The target is a protein from Chloroflexota bacteria that contains a phosphotyrosine protein phosphatase I domain.

Target sequence: MKNRIIFVCVHNAGRSQMAKAFFNSLISKKSKWYAESAGTQPSESLNPIVVEAMNELSIDISAEKPRALNFNTLTGTDRLISMGCNIQESCPINLRNDIEDWELEDPKNQDIQKVREIRDIIKIKVENLIEELSITN

The site considered here spans short stretches of helix and strand and several loops, with a mixture of nonpolar, polar and charged side chains. The binder is a 74-residue miniprotein with three helices, the third of which lies across the site.

Starting binder: SREDARAKRRIERLVERYQRSGDPRDRREAQRAARRALERLDALPFDKRGPFPFHFIVLMHYLLRKAREAERAQ

Folding the sequences together gives this model.
């Protein structure tokens, strides 16, 4: 039986795609966990600077396509992690302590150096998440 | 829209009631309201949905998680 994590951002063109790719590349093949990603307002295509930054680590996400988060996605999801709440997608205040939110900066319209910084933060957060899952599971 | 804003406030109040009571009937009422709001928004183009889809999605995921936790405690 597989357990699903969904990484969510607005466009599903950067942050959540990187998180999905890192998770699935680093998670043990014996693990019951796997990752998907989605956006609340998905873009038509991936952020090309994000694709380049991931290629630098030999991770090819170029075939991925942004996709919408909807109710059907929720019913099969064991963990939902937000890449960052913003004004347009404000997190419910009464759930603040119950929301997994990584508060990541948006890579849109940023140069490669900034995107690398965001990428490297995501990698560390995914590594920590995988360790957490191995201990508590 | 005004309907979405009213739904948001209603769902927030229902979730707050459940958080205070722990009563699964309050959780189920909140779930029904959030599901209806999400189903309405899913029928709209993305540019007509405003800021509400993420809010309702997070609330619904929270409620589904709490339901699973309650089942495991039995």
């Amino acid at each position: 039986m597989k357990n699903r994590i969904i990484f969510v951002c607005v466009h599903n063109a950067g942050r959540s795609q990187m998180a999905k790719a890192f998770f699935n590349s680093l998670i043990s093949k014996k693990s019951k966990w796997y990752a998907e990603s989605a956006g609340t307002q998905p873009s038509e295509s991936l952020n090309p600077i994000v694709v380049e930054a991931m290629n630098e680590l030999s991770i090819d996400i170029s075939a991925e396509k942004p996709r919408a988060l909807n109710f059907n996605t929720l019913t099969g999801t064991d963990r939902l992690i937000s890449m960052g709440c913003n004004i347009q997608e404000s997190c419910p205040i009464n759930l603040r302590n119950d929301i997994e939110d990584w508060e990541l900066e948006d890579p849109k319209n940023q140069d490669i150096q900034k995107v690398r910084e965001i990428r490297d933060i995501i990698k560390i957060k995914v590594e920590n998440l995988i360790e957490e899952l191995s201990i508590t599971n | 829209s005004r309907e979405d804003a009213r739904a948001k406030r209603r769902i927030e109040r229902l979730v707050e009631r459940y958080q205070r009571s722990g009563d699964p009937r309050d959780r189920r009422e909140a779930q029904r309201a959030a599901r209806r709001a999400l189903e309405r928004l899913d029928a709209l183009p993305f540019d007509k949905r405003g800021p509400f889809p993420f809010h309702f999605i997070v609330l619904m995921h929270y409620l589904l998680r709490k339901a699973r936790e309650a089942e495991r405690a039995q």

All structures here come from modelling, and every effect on binding is predicted from those models, not measured. Each mutant is built on the running best, initially the starting binder, and compared with it. Swaps are always in the binder, and the residues they are said to touch belong to the target.

We begin with Q19L and V58N. Gln19, in helix 1, hydrogen-bonds to the backbone of the target's Asn94, while Val58, in helix 3, rests against Pro92 and Ile99. The mutant shows a large loss of predicted affinity, and no reliable pose emerges. Leucine's side chain cannot make that hydrogen bond, and asparagine brings a polar amide to a greasy patch, so either swap could be responsible.

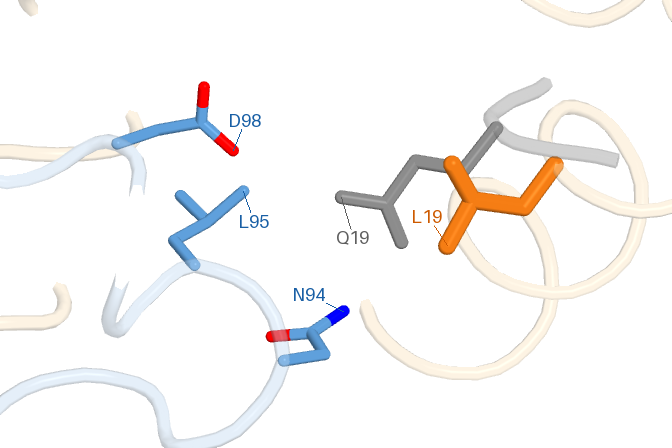
Q19L, with the mutant overlaid on the earlier pose near Asn94, Leu95 and Asp98; the old side chain is gray, the new one orange and the target's residues blue. These views use one predicted model apiece and draw its polar contacts as dashes; the discussion ignores those that don't recur across predictions.

Next come F46P and A67G. The binder's loop residue Phe46 lies against Pro42 and Ala68, and Ala67, in helix 3, has no lasting contact. The pair is expected to leave binding about as it is, and is not kept. Proline only grazes Gln41, and glycine stays clear of the target, suggesting that the aromatic ring at 46 adds little.

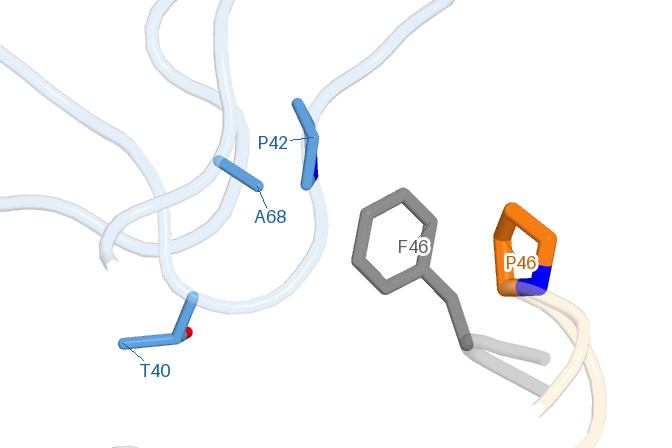
F46P beside the target's Thr40, Pro42 and Ala68.

V58L and L59Y alter neighbors in helix 3. Val58 touches Pro92 and Ile99, and Leu59 touches Pro92 and Leu95. Computed against the running best, the outcome is positive for binding, and both swaps are carried forward. Leu58 keeps valine's partners. Tyr59 keeps leucine's and also reaches Asn94, with packing and a hydrogen bond, while the binder's Leu64 picks up Thr75. Tyrosine plausibly suits a spot where nonpolar surface borders a polar group, though the credit cannot be divided between the swaps.

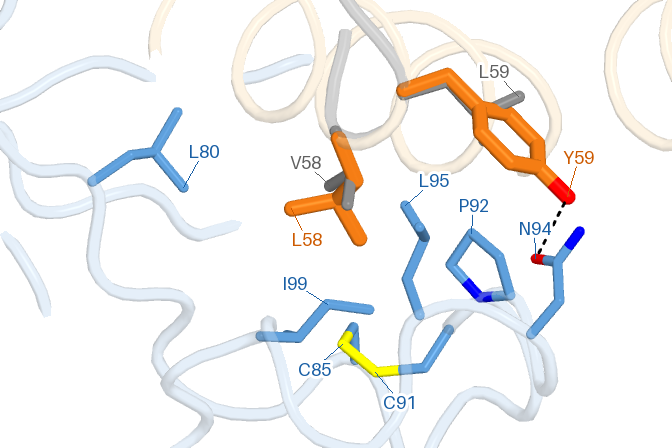
V58L and L59Y among the target's Pro92, Asn94, Leu95 and Ile99.

Now take P53N, F54V and R65Y, all in helix 3. Pro53 touches Thr40, Phe54 sits against Val8, Cys9 and Thr40, and Arg65 forms a salt bridge and a backbone hydrogen bond with Asp98. Predicted recognition of the target is far poorer than in the running best, with no dependable pose. Valine may be too small to fill the space of Phe54, but the other swaps cloud that reading.

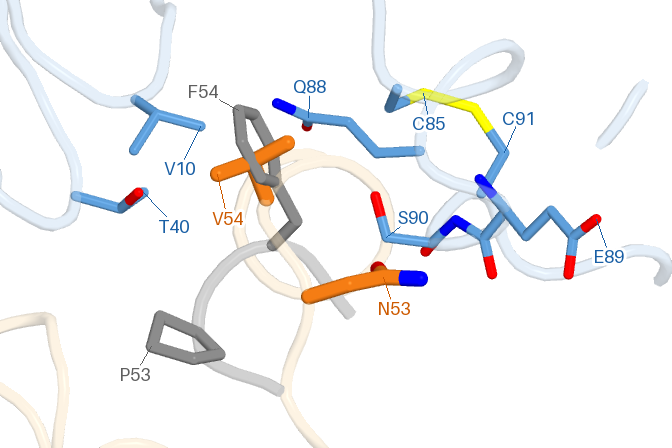
F54V and P53N, overlaid on the earlier pose near the target's Val10, Thr40 and Cys85.

Consider L58T with Y59L. Leu58 contacts Pro92 and Ile99, and Tyr59 contacts Pro92, Asn94 and Leu95. If these swaps are introduced, the predicted verdict for binding is impairment. Threonine still reaches both partners, but leucine at 59 lets go of Asn94. The lost hydrogen bond and a smaller, more polar residue at 58 are both likely costs.

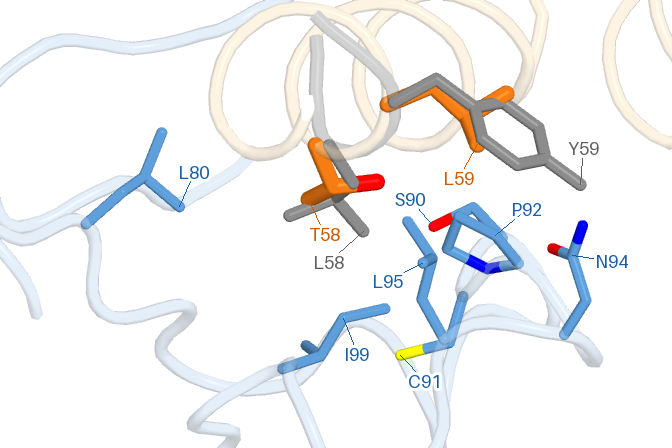
L58T and Y59L with the target's Pro92, Asn94, Leu95 and Ile99.

H55Y is a single swap in helix 3, where His55 packs against Ser90 and Pro92 and hydrogen-bonds to the Ser90 backbone. The result is a large loss of predicted affinity, and the model cannot settle on a pose. In this background, the longer ring may fit poorly where histidine meets the target's loop.

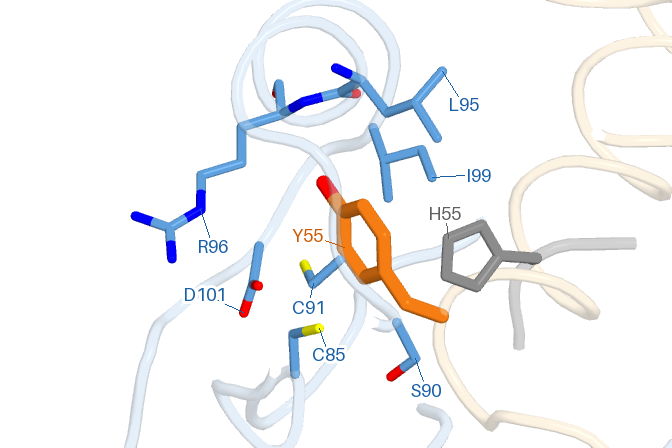
H55Y near the target's Cys85, Ser90 and Cys91.

The following mutant combines F46L, Y62H and L64V. Phe46 touches Pro42 and Ala68; in helix 3, Tyr62 touches Leu95 and Asp98, and Leu64 touches Leu74 and Thr75. The set is expected to weaken binding. Leu46 retains its partners, but His62 loses Leu95 and Val64 loses steady contact altogether. The binder's Leu38 gains Phe71, while Tyr59 stops packing against Asn94 and the Arg65 salt bridge disappears. The smaller side chains probably leave helix 3 less well seated.

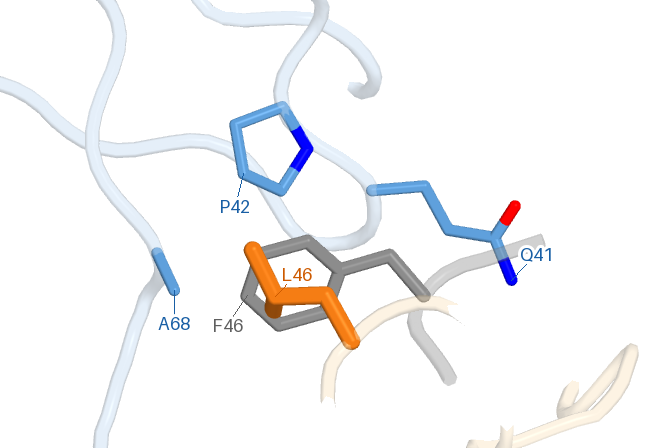
F46L beside the target's Gln41, Pro42 and Ala68.

We turn to D42F, K48D and R65Q. Asp42, in helix 2, brushes Asn70 and Phe71, Lys48 in the loop has no steady partner, and Arg65 pairs with Asp98. The computed outcome against the running best is strongly negative for binding, and no trustworthy pose is found. Three charges change and a bulky ring arrives at once, so the cause stays open.

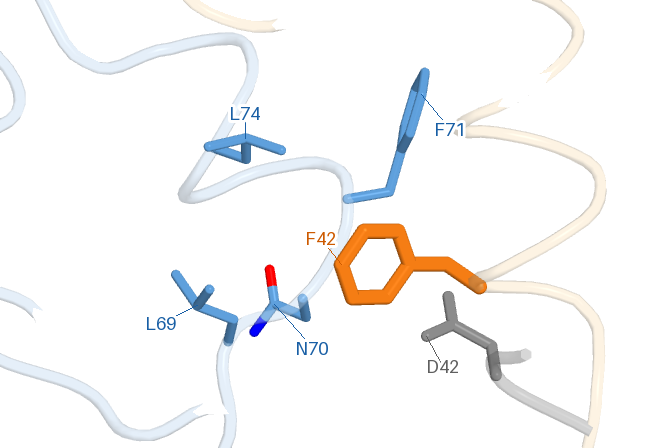
D42F near the target's Leu69, Asn70, Phe71 and Leu74.

F54M changes only the helix 3 residue that nestles against Val8, Cys9 and Thr40. In this mutant, modelled recognition of the target is far poorer than in the running best, with no convincing pose. Methionine is also large and nonpolar, so greasiness alone seems insufficient; the flat, rigid ring probably matters.

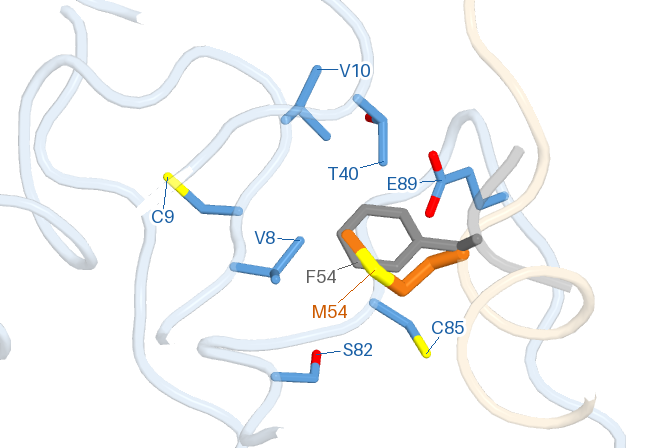
F54M among the target's Val8, Cys9, Thr40 and Ser82.

Next are R49M and Y59E. Arg49, in the loop, skims Gln41, and Tyr59 covers Pro92 and Leu95 while hydrogen-bonding to Asn94. With both introduced, the predicted verdict is severe impairment, and the binder has no reliable placement. A carboxylate against proline and leucine would give up water for little return, which makes Y59E the likelier culprit, though it is not isolated.

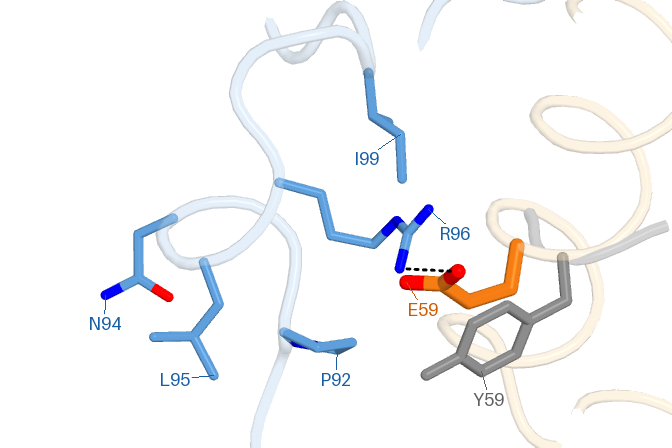
Y59E beside the target's Pro92, Asn94 and Leu95.

R35E and L58E each introduce an acid. Arg35, in helix 2, leans on Phe71, and Leu58 on Pro92 and Ile99. Predicted affinity falls sharply, and no stable pose is found. Burying a charge at 58 is probably costly, and glutamate at 35 may also be a poorer partner for an aromatic ring.

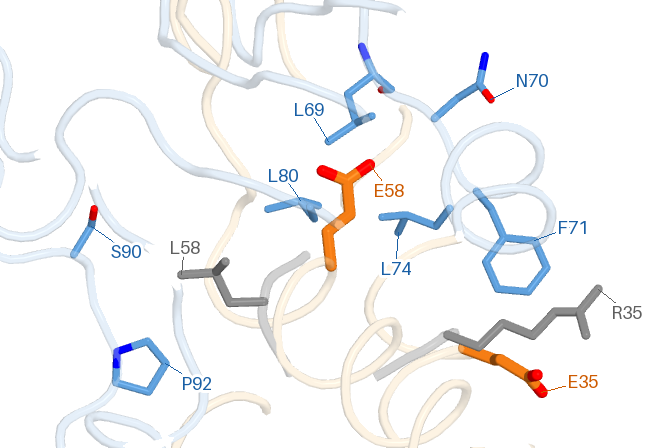
L58E and R35E, overlaid on the earlier pose near the target's Phe71, Leu80 and Pro92.

E12Q replaces a glutamate in helix 1 that only grazes Asn94. This swap is expected to improve binding, and it joins the running best. Gln12 hydrogen-bonds to Asn94 through its own backbone, and the binder's Ile57 gains contact with Thr40. Since the new bond does not use the side chain, the benefit may be indirect, with loss of the charge letting helix 1 settle closer.

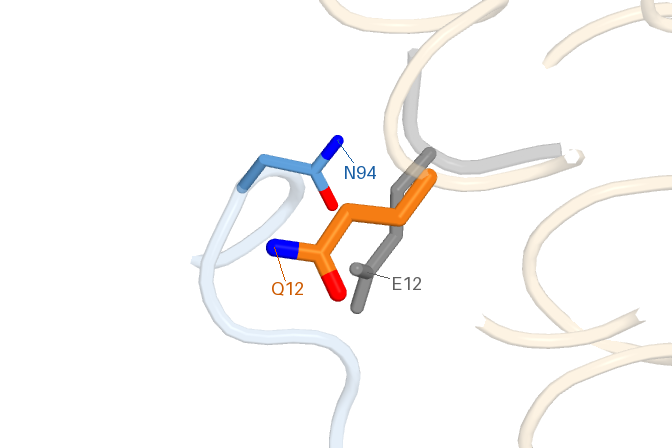
E12Q next to the target's Asn94.

Now P53F is paired with H55Y. Pro53 touches Thr40, and His55 holds Ser90 and Pro92, including its hydrogen bond to the Ser90 backbone. Computed against the running best, the outcome is positive for binding, and both are kept. Phe53 packs against Leu69, and Tyr55 against Ser90, Cys91 and Pro92, without the hydrogen bond. In helix 2, Leu38 and Glu39 now touch Phe71, and Asp42 hydrogen-bonds to its backbone. Meanwhile the binder's Phe54 loses Cys9 and Val10, and Ile57 loses Thr40.

Recall that H55Y alone did badly in the earlier prediction. Here P53F, or the E12Q acquired since, may shift the binder enough to accommodate tyrosine. A swap's effect depends on its background.

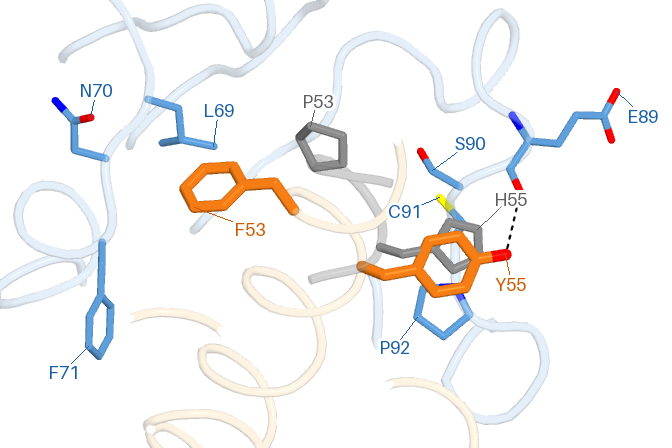
H55Y and P53F with the target's Leu69, Ser90, Cys91 and Pro92.

Take L38M, F53Q and L58Y together. Leu38 touches Phe71, Phe53 touches Leu69, and Leu58 touches Cys91, Pro92 and Ile99. Predicted recognition is far poorer than in the running best. Met38 adds Leu74, Gln53 trades Leu69 for Thr40, and Tyr58 extends to Leu80 and Ser82. The binder's Leu64 regains Thr75, but Glu39 and Asp42 stop packing against Phe71, and Phe46 loses a hydrogen bond to Gln41. Tyrosine may be too bulky at 58, or the ring at 53 may be missed; reaching more residues does not guarantee a better fit.

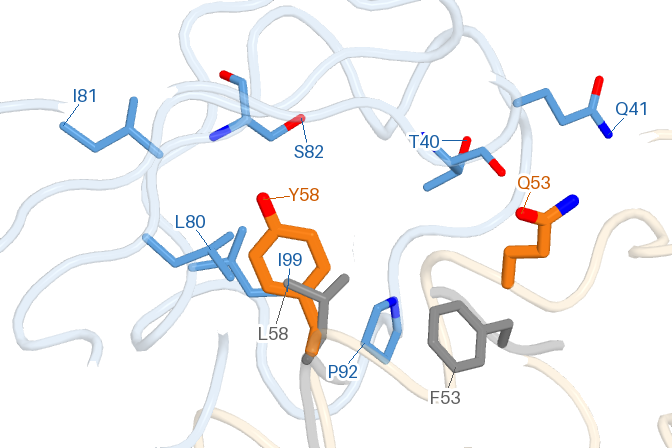
L58Y and F53Q among the target's Thr40, Leu80, Ser82, Pro92 and Ile99.

The next mutant carries F46P, Y55H and R65N. Phe46 touches Gln41, Pro42 and Ala68, with a backbone hydrogen bond to Gln41. Tyr55 lies on Ser90, Cys91 and Pro92, and Arg65 pairs with Asp98. With these swaps, the predicted verdict is improvement, and all three enter the running best. Pro46 touches only Pro42, and Asn65 just brushes Asp78. His55 keeps tyrosine's partners and restores the hydrogen bond to the Ser90 backbone, a plausible but unisolated source of the gain. The salt bridge is evidently dispensable here, so its loss need not explain the earlier mutants involving position 65.

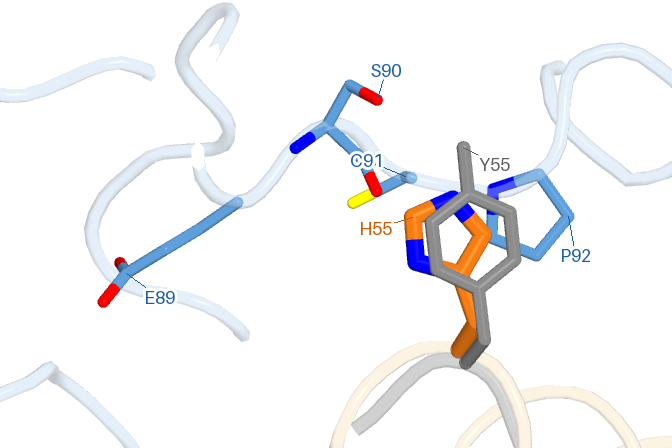
Y55H against the target's Ser90, Cys91 and Pro92.

Then come E16A and H61F. Glu16, in helix 1, packs against Asn94, and His61, in helix 3, against Arg79 and Leu80. The mutant suffers a large loss of predicted affinity. The binder adopts a different pose, with Ala16 on Pro92 and Phe61 on Phe71. One or both of the original polar residues probably help hold its orientation.

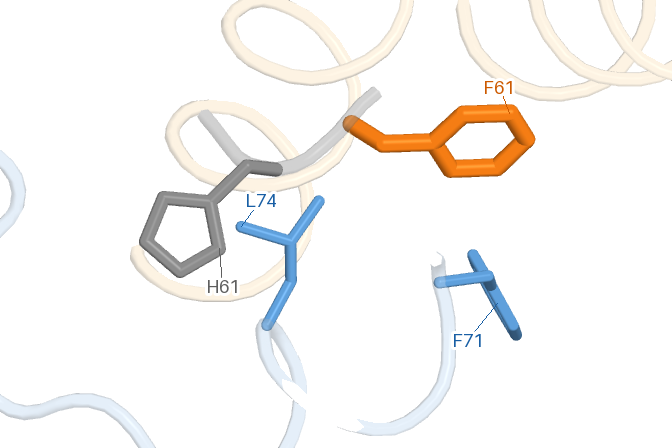
H61F near the target's Phe71 and Leu74, with the old binder overlaid on the new pose.

K48R exchanges one positive side chain for another at a loop position with no steady target contact. It is expected to leave binding essentially unchanged, and is not kept. Arginine finds no lasting partner either, which likely explains the tie.

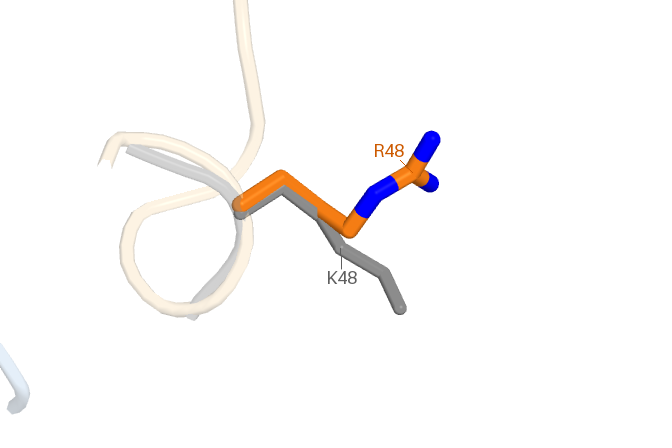
K48R, with no target residue close enough to be drawn.

The overall best design carries E12Q, F46P, P53F, V58L, L59Y and R65N, with histidine back at 55. It is predicted to bind far better than the starting binder, and its interface is modelled with confidence.

Final binder: SREDARAKRRIQRLVERYQRSGDPRDRREAQRAARRALERLDALPPDKRGPFFFHFILYMHYLLNKAREAERAQ

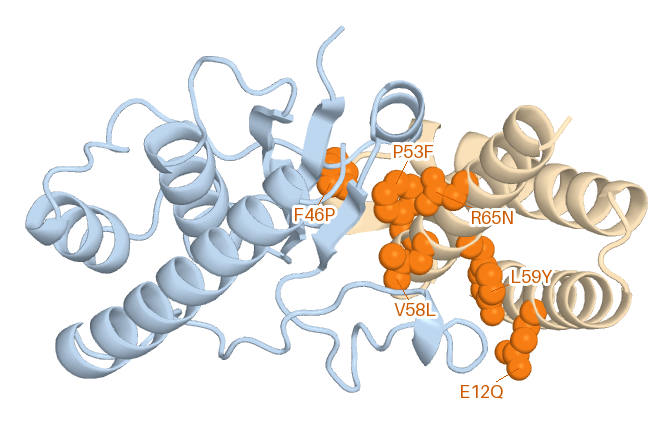
The final complex, with the target pale blue, the binder pale orange and the side chains that differ from the start as orange spheres.

What the predictions favor is a largely nonpolar face on helix 3, edged with hydrogen bonds. Position 54 wants phenylalanine, which ends up against the target's Val8, Thr40, Leu69, Leu80 and Ser82. Position 58 suits a medium aliphatic residue such as leucine, against Cys91, Pro92 and Ile99. Tyrosine at 59 covers Pro92 and Leu95 and bonds to Asn94, while histidine at 55 bonds to the Ser90 backbone. The binder's Ile57, Met60, His61 and Tyr62 complete this face. Phe53 belongs to the favored set too, although it is not among the main final contacts.

On the flanks, helix 1 meets the target's Asn94 through Gln12, Glu16 and Gln19, with neutral glutamine preferred to glutamate at 12. Helix 2 surrounds the target's Phe71 with Arg35, Leu38, Glu39 and Asp42, and the loop's Arg49 hydrogen-bonds to Leu69 and Asn70. Positions 46 and 48 look more forgiving, and 65 need not be charged.

The predictions argue against giving up the ring at 54. More tentatively, because these swaps came in groups, they also discourage polar, charged or bulky aromatic residues at 58, an acid at 59, smaller side chains at 62 and 64, and nonpolar replacements at 16 and 61.